Mutating a nanobody against a Parcubacteria response regulator receiver protein

The surface covered by the nanobody, on a response regulator receiver protein from the Parcubacteria group, ran from a helix across a strand and neighbouring loops to the C-terminal helix and its acidic tail.

Target: MMKKILIVEDEQSLLKLLELNFKSSGYEVFKAINGEEAFAVAMREQPNLILLDILLPGESGINVLERLKKNEKTKAIPVVMLTNFNEPERIEQARKKGAVDYLVKSSNDPSTVLEKVKKYLEEE

Starting nanobody: QLQLVESGGGLVQAGGSMRLSCAASRNVIFKSMGWHRQAPGKQRELVAKIDNFGADYADSVKGRFTISRDNTKNTVYLQMNSLKVEDTAVYYCAAEHINTLERYWGQGTQVTVSS

The predicted pose of the binder on its target:
């Protein structure tokens, strides 16, 4: 069965590049550009992994992360932060709210993101 | 079934060192792995935990104990230095599954620190 990834990113060009990379590697890709859409898609599609930016219109990705982890239907979905912020305080905040990893965009192009997170999409 | 298997416990003199190991019986992706301990008559307490963000330690062991994982993140180690009699306890490996959030426990290994 094809593994599902939800990419939550409001910058359209990056979202397209991430989508292309994951689709070309055999994953089903869902997209969201804000927290409301992210939550709705997560509930509906039950992805195997969520890539989540902190900087989103309206609601911060940290708050989206918290909402996802408080909901019984979504709390088990691993969430990897993918964001421009690299401050230790932001990283620790994501850890406390339940993220499983944190990737800084400037250090991780779309193909590198794929390689680093595909382990979360693979099952034994 | 997934099992966590500890090794490395035993008897050691105060001031000495000991290394505990814990390996998962299958390749599984864990959100975190760690060590807890339970001394006689006391509640089980967290000693150290490691995840993709780093390691955390109980105050009582900071500077003396070091937690690490191998490259597969299926084996966790606890290096215990400058051991004290109060470190005597049964040490339990713990791991939290990344997808299900299920917590797994090892059967425990006795560490005894003699004066």
């Amino acid at each position: 069965m094809m593994k599902k990834i939800l990419i939550v990113e409001d910058e359209q060009s990056l979202l397209k590049l991430l989508e292309l990379n994951f689709k070309s590697s055999g994953y089903e890709v869902f997209k969201a550009i804000n927290g409301e859409e992210a939550f709705a898609v997560a509930m509906r599609e039950q992805p195997n992994l969520i890539l989540l930016d902190i900087l989103l219109p309206g609601e911060s990705g940290i708050n989206v992360l918290e909402r996802l982890k408080k909901n019984e239907k979504t709390k088990a979905i691993p969430v990897v932060m993918l964001t421009n912020f690299n401050e230790p305080e932001r990283i620790e905040q994501a850890r406390k709210k339940g993220a499983v990893d944190y990737l800084v965009k400037s250090s991780n192009d779309p193909s590198t993101v794929l390689e680093k997170v595909k382990k979360y999409l693979e099952e034994e | 079934q997934l099992q966590l298997v500890e090794s490395g416990g035993g008897l050691v003199q105060a001031g000495g060192s000991m290394r505990l190991s814990c390996a998962a019986s299958r390749n599984v992706i864990f959100k975190s792995m760690g060590w807890h301990r339970q001394a006689p008559g006391k509640q089980r307490e967290l000693v150290a935990k490691i995840d993709n963000f780093g390691a955390d330690y109980a105050d009582s062991v900071k500077g003396r104990f070091t937690i690490s994982r191998d490259n597969t993140k299926n084996t966790v180690y606890l290096q215990m230095n400058s051991l004290k009699v109060e470190d005597t306890a049964v040490y339990y490996c713990a791991a939290e599954h990344i997808n299900t959030l299920e917590r797994y426990w090892g059967q425990g290994t006795q560490v005894t620190v003699s004066s």

Numbering is sequential along each chain, with no antibody scheme applied. Initially, the binder's CDR2 lay around target Arg95, CDR1 met target Tyr120, and CDR3 covered target Pro78. All structures and binding outcomes were computed, and none was measured. Each variant was made from, and compared with, the best binder so far, called the reference.

1. For the Phe53Met variant, predicted binding was essentially unchanged. In CDR2, methionine filled the ring's place among target Ile91, Arg95 and Ala99 through Tyr102, and also reached target Ala94. Either hydrophobic side chain seemed acceptable, and the starting design remained the reference.

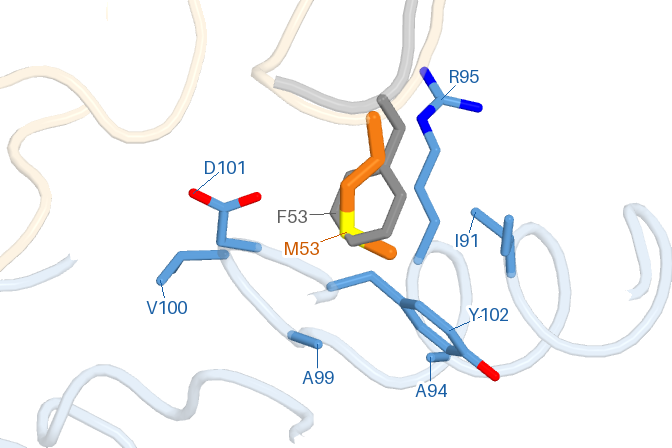
Phe53Met, with the old side chain gray, the new one orange, and target residues including Ile91, Ala94 and Tyr102 blue. Throughout, dashed lines are the polar contacts of just the one model drawn; the discussion ignores those that don't recur across predictions.

2. Owing to Asn99Lys, the modelled complex strengthened. The CDR3 asparagine had only grazed the surface, whereas lysine lay against target Pro78 and Glu123, and binder Ile29 gained a backbone hydrogen bond to that glutamate. A longer, positive side chain plausibly suited the acidic tail, despite target Lys3 nearby. This became the reference.

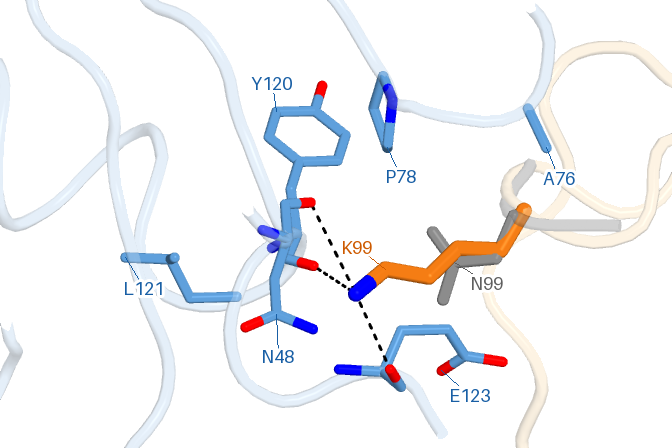
Asn99Lys with target Pro78, Tyr120 and Glu123.

3. With Ile29Val/Phe53Met, the binder ranked above the reference in predicted binding. Valine in CDR1 preserved the contacts with target Tyr120 and Glu123, methionine again reached target Ala94, and binder Ile98 now touched target Glu123. Methionine had been neutral alone, which pointed to valine or the combination. Both were carried forward.

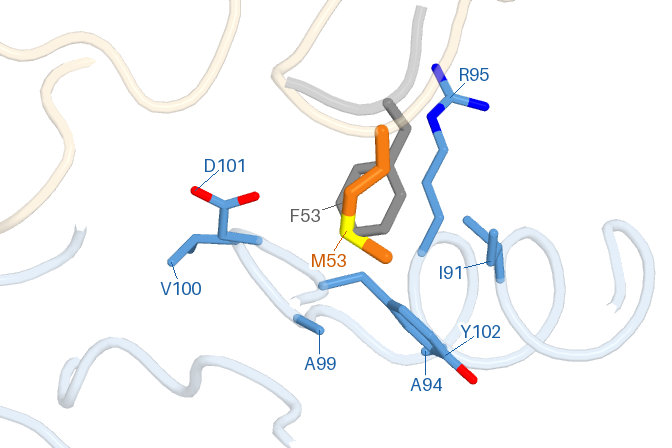
Phe53Met with target Ala94, Arg95 and Val100.

4. The predicted verdict on Met53Phe/Ile98Leu was sharply reduced binding. Phenylalanine gave up target Ala94, while the CDR3 leucine exchanged target Glu123 for Pro78. These modest shifts did not readily explain so large a loss, and neither mutation was kept.

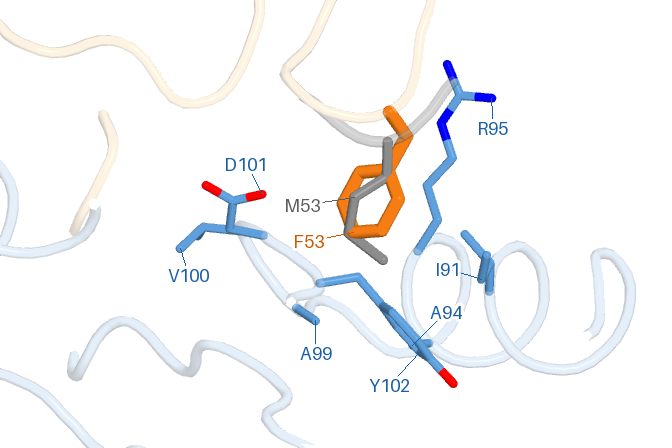
Met53Phe with target Ile91, Ala94 and Tyr102.

5. For the Ala55Lys/Lys99Trp variant, computed binding deteriorated. Position 55 stayed at the margin of the interface. Tryptophan spread over target Tyr120 through Glu123 but lacked lysine's hydrogen bond to the Glu123 backbone, and binder Val29 lost that residue too. Broader packing apparently did not replace the polar contacts.

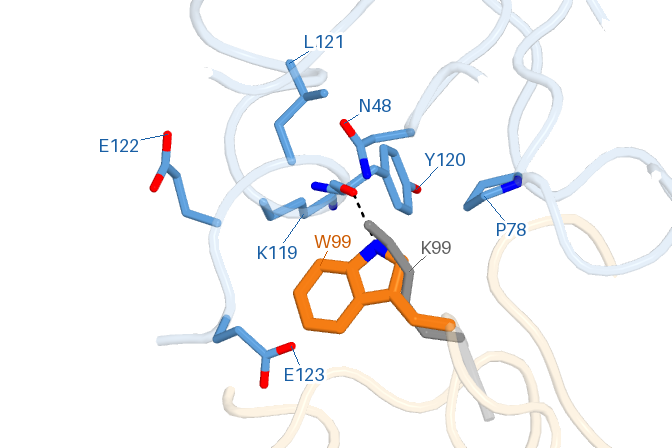
Lys99Trp with target Pro78 and Tyr120 through Glu123.

6. Owing to Asp56Thr/His97Ile, the complex was predicted to weaken greatly. Threonine forfeited a CDR2 salt bridge to target Arg95, and isoleucine lost the CDR3 histidine's hydrogen bond and packing with target Glu123. Polar anchors at both ends of the site vanished together, so the cost could not be apportioned.

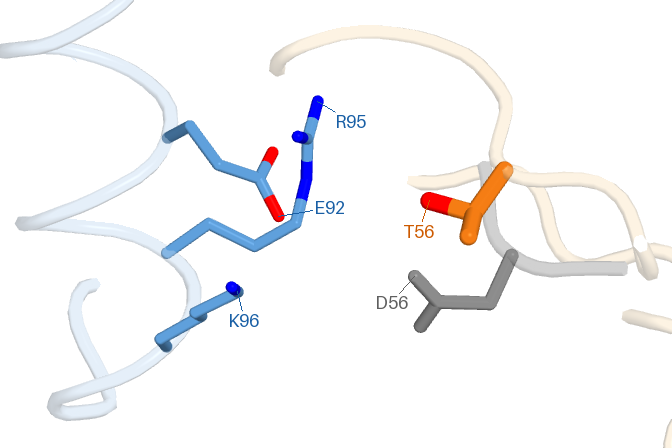
Asp56Thr with target Glu92, Arg95 and Lys96.

7. With Lys31Arg, the binder was expected to rank alongside the reference. The CDR1 lysine had made little contact, while arginine hydrogen-bonded to the backbone of target Gly98 but approached the like charge of target Lys69. These effects may have cancelled, and lysine stayed.

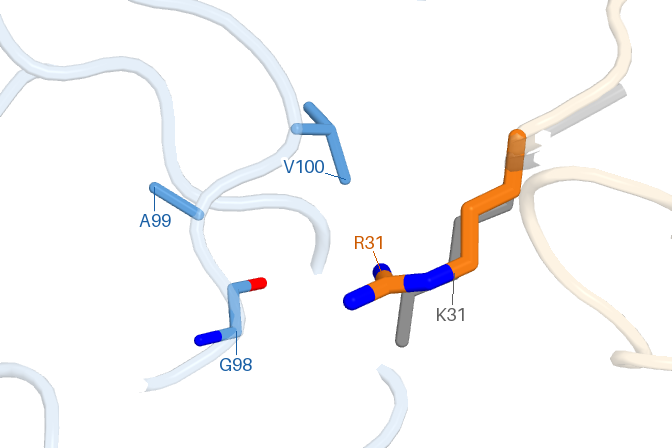
Lys31Arg with target Gly98, Ala99 and Val100.

8. The computed verdict on Ile98Leu was reduced binding. Leucine retained target Val100, Tyr120 and Glu123 and added Pro78. However, binder His97 and Lys99 stopped packing against target Glu123, and the lysine lost its hydrogen bond to the target Tyr120 backbone. Isoleucine's β-branched shape may have helped position its CDR3 neighbours.

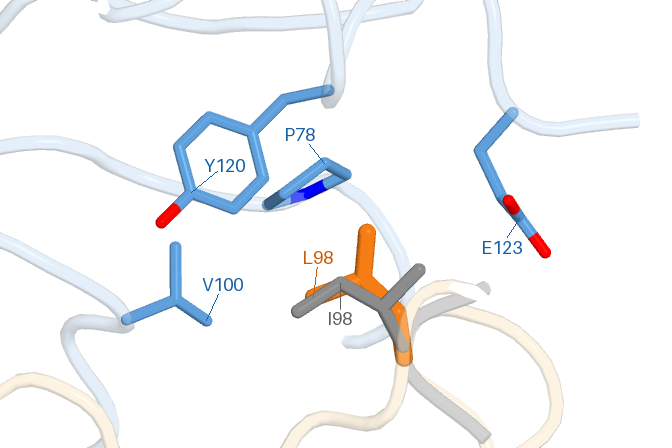
Ile98Leu with target Pro78, Val100, Tyr120 and Glu123.

9. For the Val29Tyr/Lys99Ile variant, predicted binding deteriorated severely. Both original residues had held target Glu123, but the variant could not be placed reliably, leaving its contacts unknown. Extra bulk at 29 and removal of the amine at 99 were both possible causes.

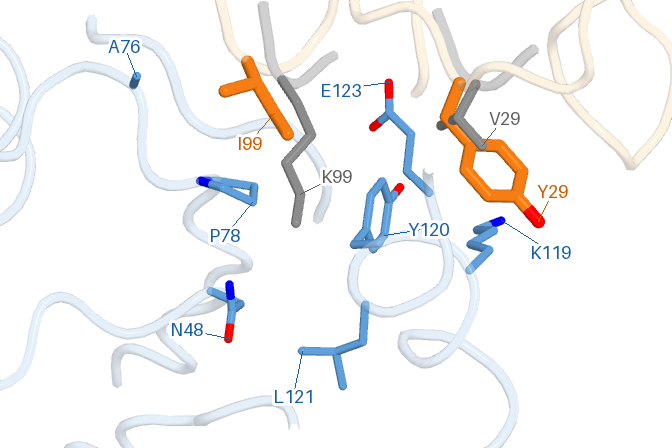
Val29Tyr/Lys99Ile with target Pro78, Tyr120 and Glu123.

10. Owing to Ala55Trp/Lys99Thr, the modelled complex weakened. Tryptophan, like alanine, scarcely reached target Arg95. Threonine still met target Pro78 but seemed too short to bond to the backbone of target Tyr120 and Glu123. Binder Val29 and Ile98 also lost their packing against that glutamate.

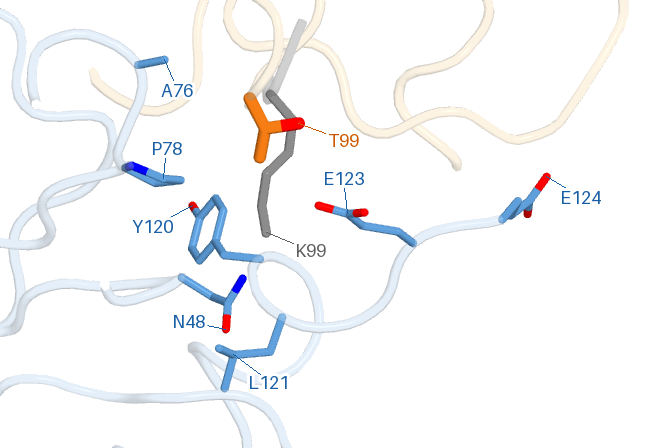
Lys99Thr with target Pro78, Tyr120 and Glu123.

11. With Lys49Glu/Ala55Leu, the binder was predicted to rank above the reference. Both CDR2 positions only skimmed target Arg95, before and after. Elsewhere, binder Leu101 gained target Ala76, and binder Asn52 lost a hydrogen bond to the target Val100 backbone. The contacts did not explain the gain, although a more negative CDR2 might have complemented the arginine. This became the reference.

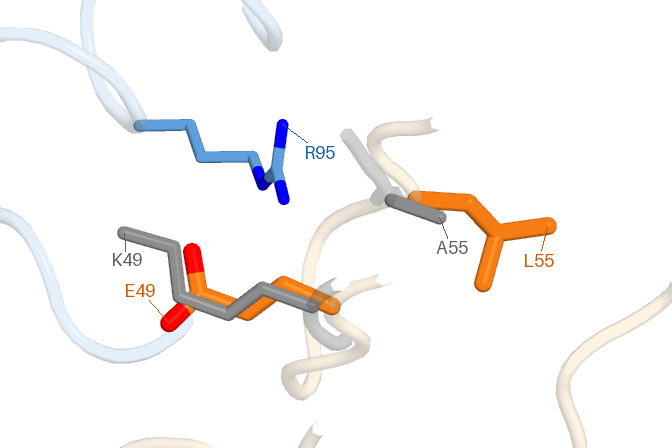
Lys49Glu/Ala55Leu with target Arg95.

12. The verdict on Val29Ala was a steep fall in predicted binding. Valine had rested against target Tyr120 and Glu123, with a backbone hydrogen bond to the latter, whereas alanine made no lasting contact. Binder His97 also let go of target Glu123, suggesting that valine helped hold the tail where CDR3 could engage it.

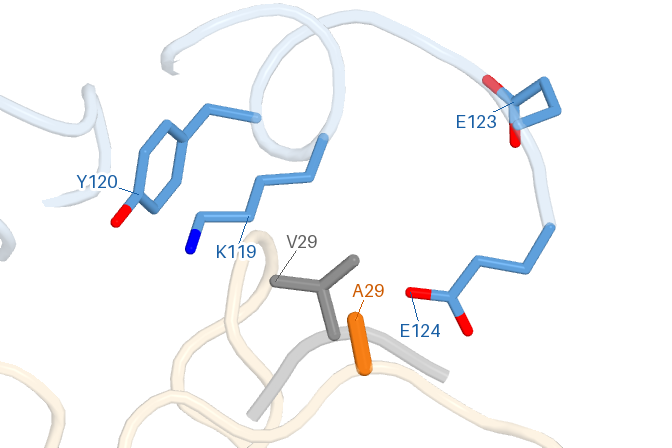
Val29Ala with target Tyr120 and Glu123.

13. For the Ile98Tyr variant, binding was expected to deteriorate. Tyrosine hydrogen-bonded to the backbone of target Tyr120 but left target Val100, and binder Val29 and His97 lost their hydrogen bonds to target Glu123. As with leucine, the cost appeared to fall largely on surrounding contacts.

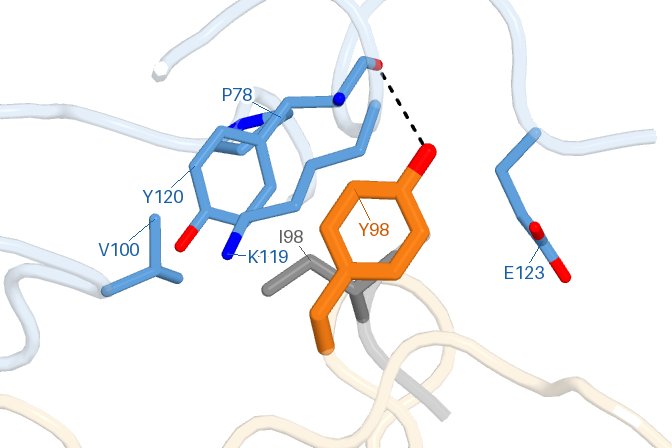
Ile98Tyr with target Val100, Tyr120 and Glu123.

14. Owing to Asp51Tyr/Lys99His, the computed complex weakened greatly. Tyrosine still leaned on target Arg95 but could not form aspartate's salt bridge. In this reference, lysine bonded to the backbone of target Asn48, Tyr120 and Glu123, and histidine kept only the Tyr120 bond. Either loss could have contributed.

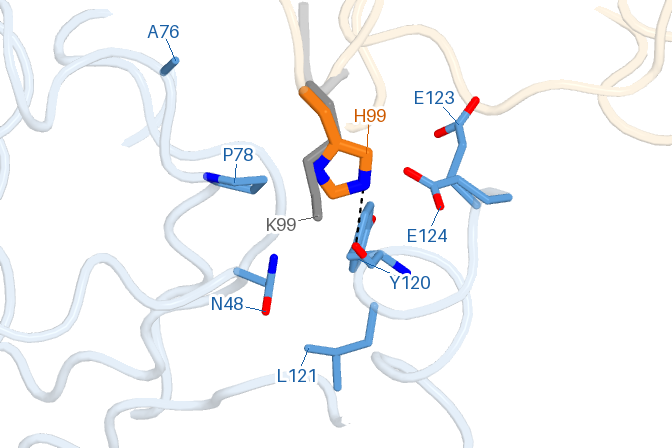
Lys99His with target Asn48, Tyr120 and Glu123.

15. With Asn52Tyr/Leu55Ser, the binder ranked level with the reference in predicted binding. Tyrosine traded a hydrogen bond to target Tyr120 for packing against target Lys119 and Tyr120, perhaps an even exchange, while serine remained as peripheral as leucine. Neither was adopted.

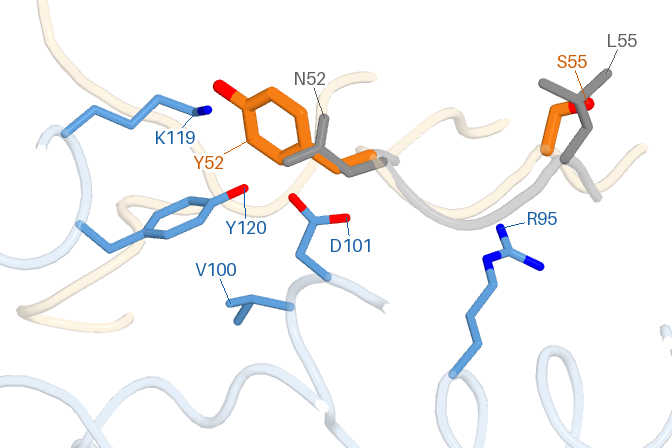
Asn52Tyr/Leu55Ser with target Arg95, Lys119 and Tyr120.

16. The modelled verdict on Val29Leu/Gly54Tyr was greatly reduced binding. Leucine preserved valine's contacts and added target Lys119. Tyrosine lay against target Arg95, but glycine's backbone hydrogen bond to that arginine disappeared, as did the salt bridge from binder Asp56. Crowding at 54 seemed the likelier cause, though it was not tested alone.

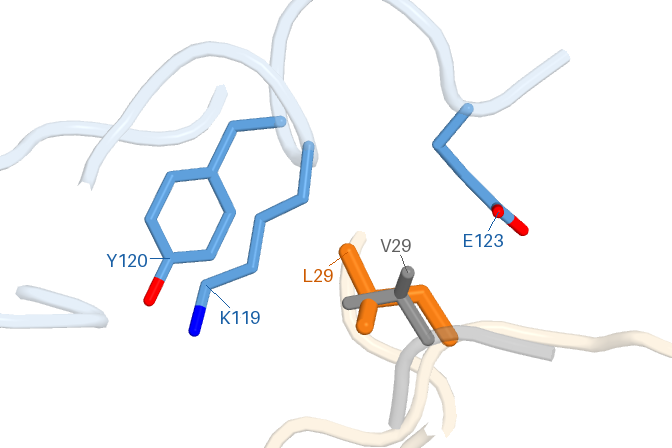
Val29Leu with target Lys119, Tyr120 and Glu123.

17. For the Gly54Glu/Lys99Asn variant, predicted binding deteriorated drastically, and no dependable binding geometry emerged. Glycine had hydrogen-bonded to target Arg95 and lysine to the target's C-terminal backbone, so both ends of the interface may have been disturbed.

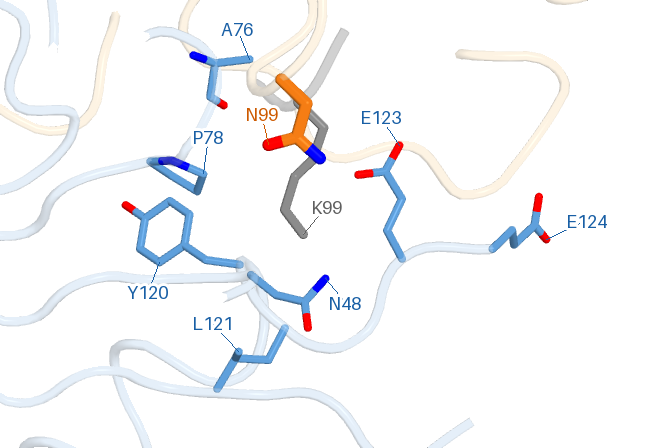
Lys99Asn with target Asn48, Pro78 and Glu123.

18. Owing to Asn52Thr/Asp56Tyr, the complex was expected to weaken severely. The original residues had supplied a hydrogen bond to target Tyr120 and a salt bridge to target Arg95, and the new model was too uncertain to interpret. The result fitted a need for aspartate at 56 without isolating it.

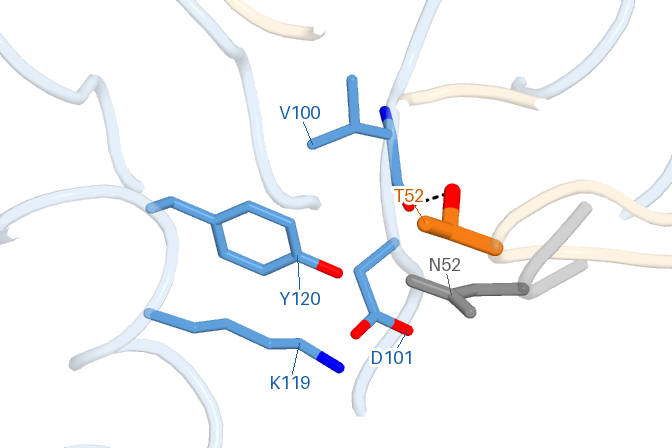
Asn52Thr with target Val100, Asp101 and Tyr120.

19. With Leu55Pro, the binder was predicted to rank below the reference. Neither residue made much contact, but binder Asp56 lost its salt bridge to target Arg95, and binder Met53 withdrew from target Ala94. Proline's constrained backbone probably distorted CDR2, and leucine stayed.

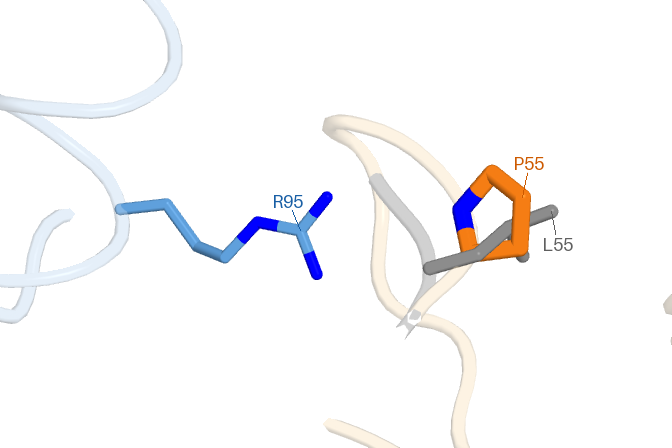
Leu55Pro with target Arg95.

The best design overall was variant 11, carrying Ile29Val/Lys49Glu/Phe53Met/Ala55Leu/Asn99Lys. Its predicted binding was far better than that of the starting nanobody, and its interface was modelled with moderate confidence.

Final nanobody: QLQLVESGGGLVQAGGSMRLSCAASRNVVFKSMGWHRQAPGKQRELVAEIDNMGLDYADSVKGRFTISRDNTKNTVYLQMNSLKVEDTAVYYCAAEHIKTLERYWGQGTQVTVSS

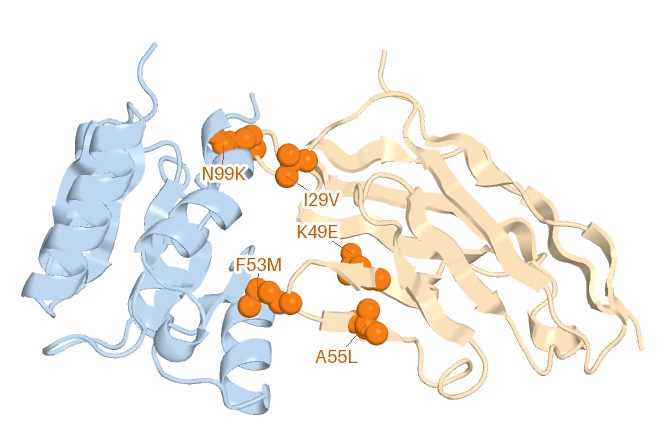
The final complex, with the target pale blue, the binder pale orange and the side chains that differ from the start as orange spheres.

The predictions favoured a binder that held target Arg95 at one end and target Tyr120 and Glu123 at the other. Around the arginine, that meant aspartates at binder positions 51 and 56, glycine at 54, and a hydrophobic residue such as methionine at 53, although 51, 54 and 56 were only ever changed in pairs with other sites. Toward the tail, it meant a medium aliphatic residue such as valine at binder position 29, a hydrogen-bonding histidine at 97 (also never tested alone), isoleucine at 98, and lysine at 99 to reach the target backbone.

Binder Glu49 and Leu55 helped as a pair for unclear reasons, while positions 31 and 52 showed some tolerance. The changes to avoid were alanine at 29, proline at 55, and leucine or tyrosine at 98, along with any of the tested combinations that replaced binder Lys99 or broke a salt bridge to target Arg95. Added bulk did not improve predicted binding when it came at the expense of these polar contacts.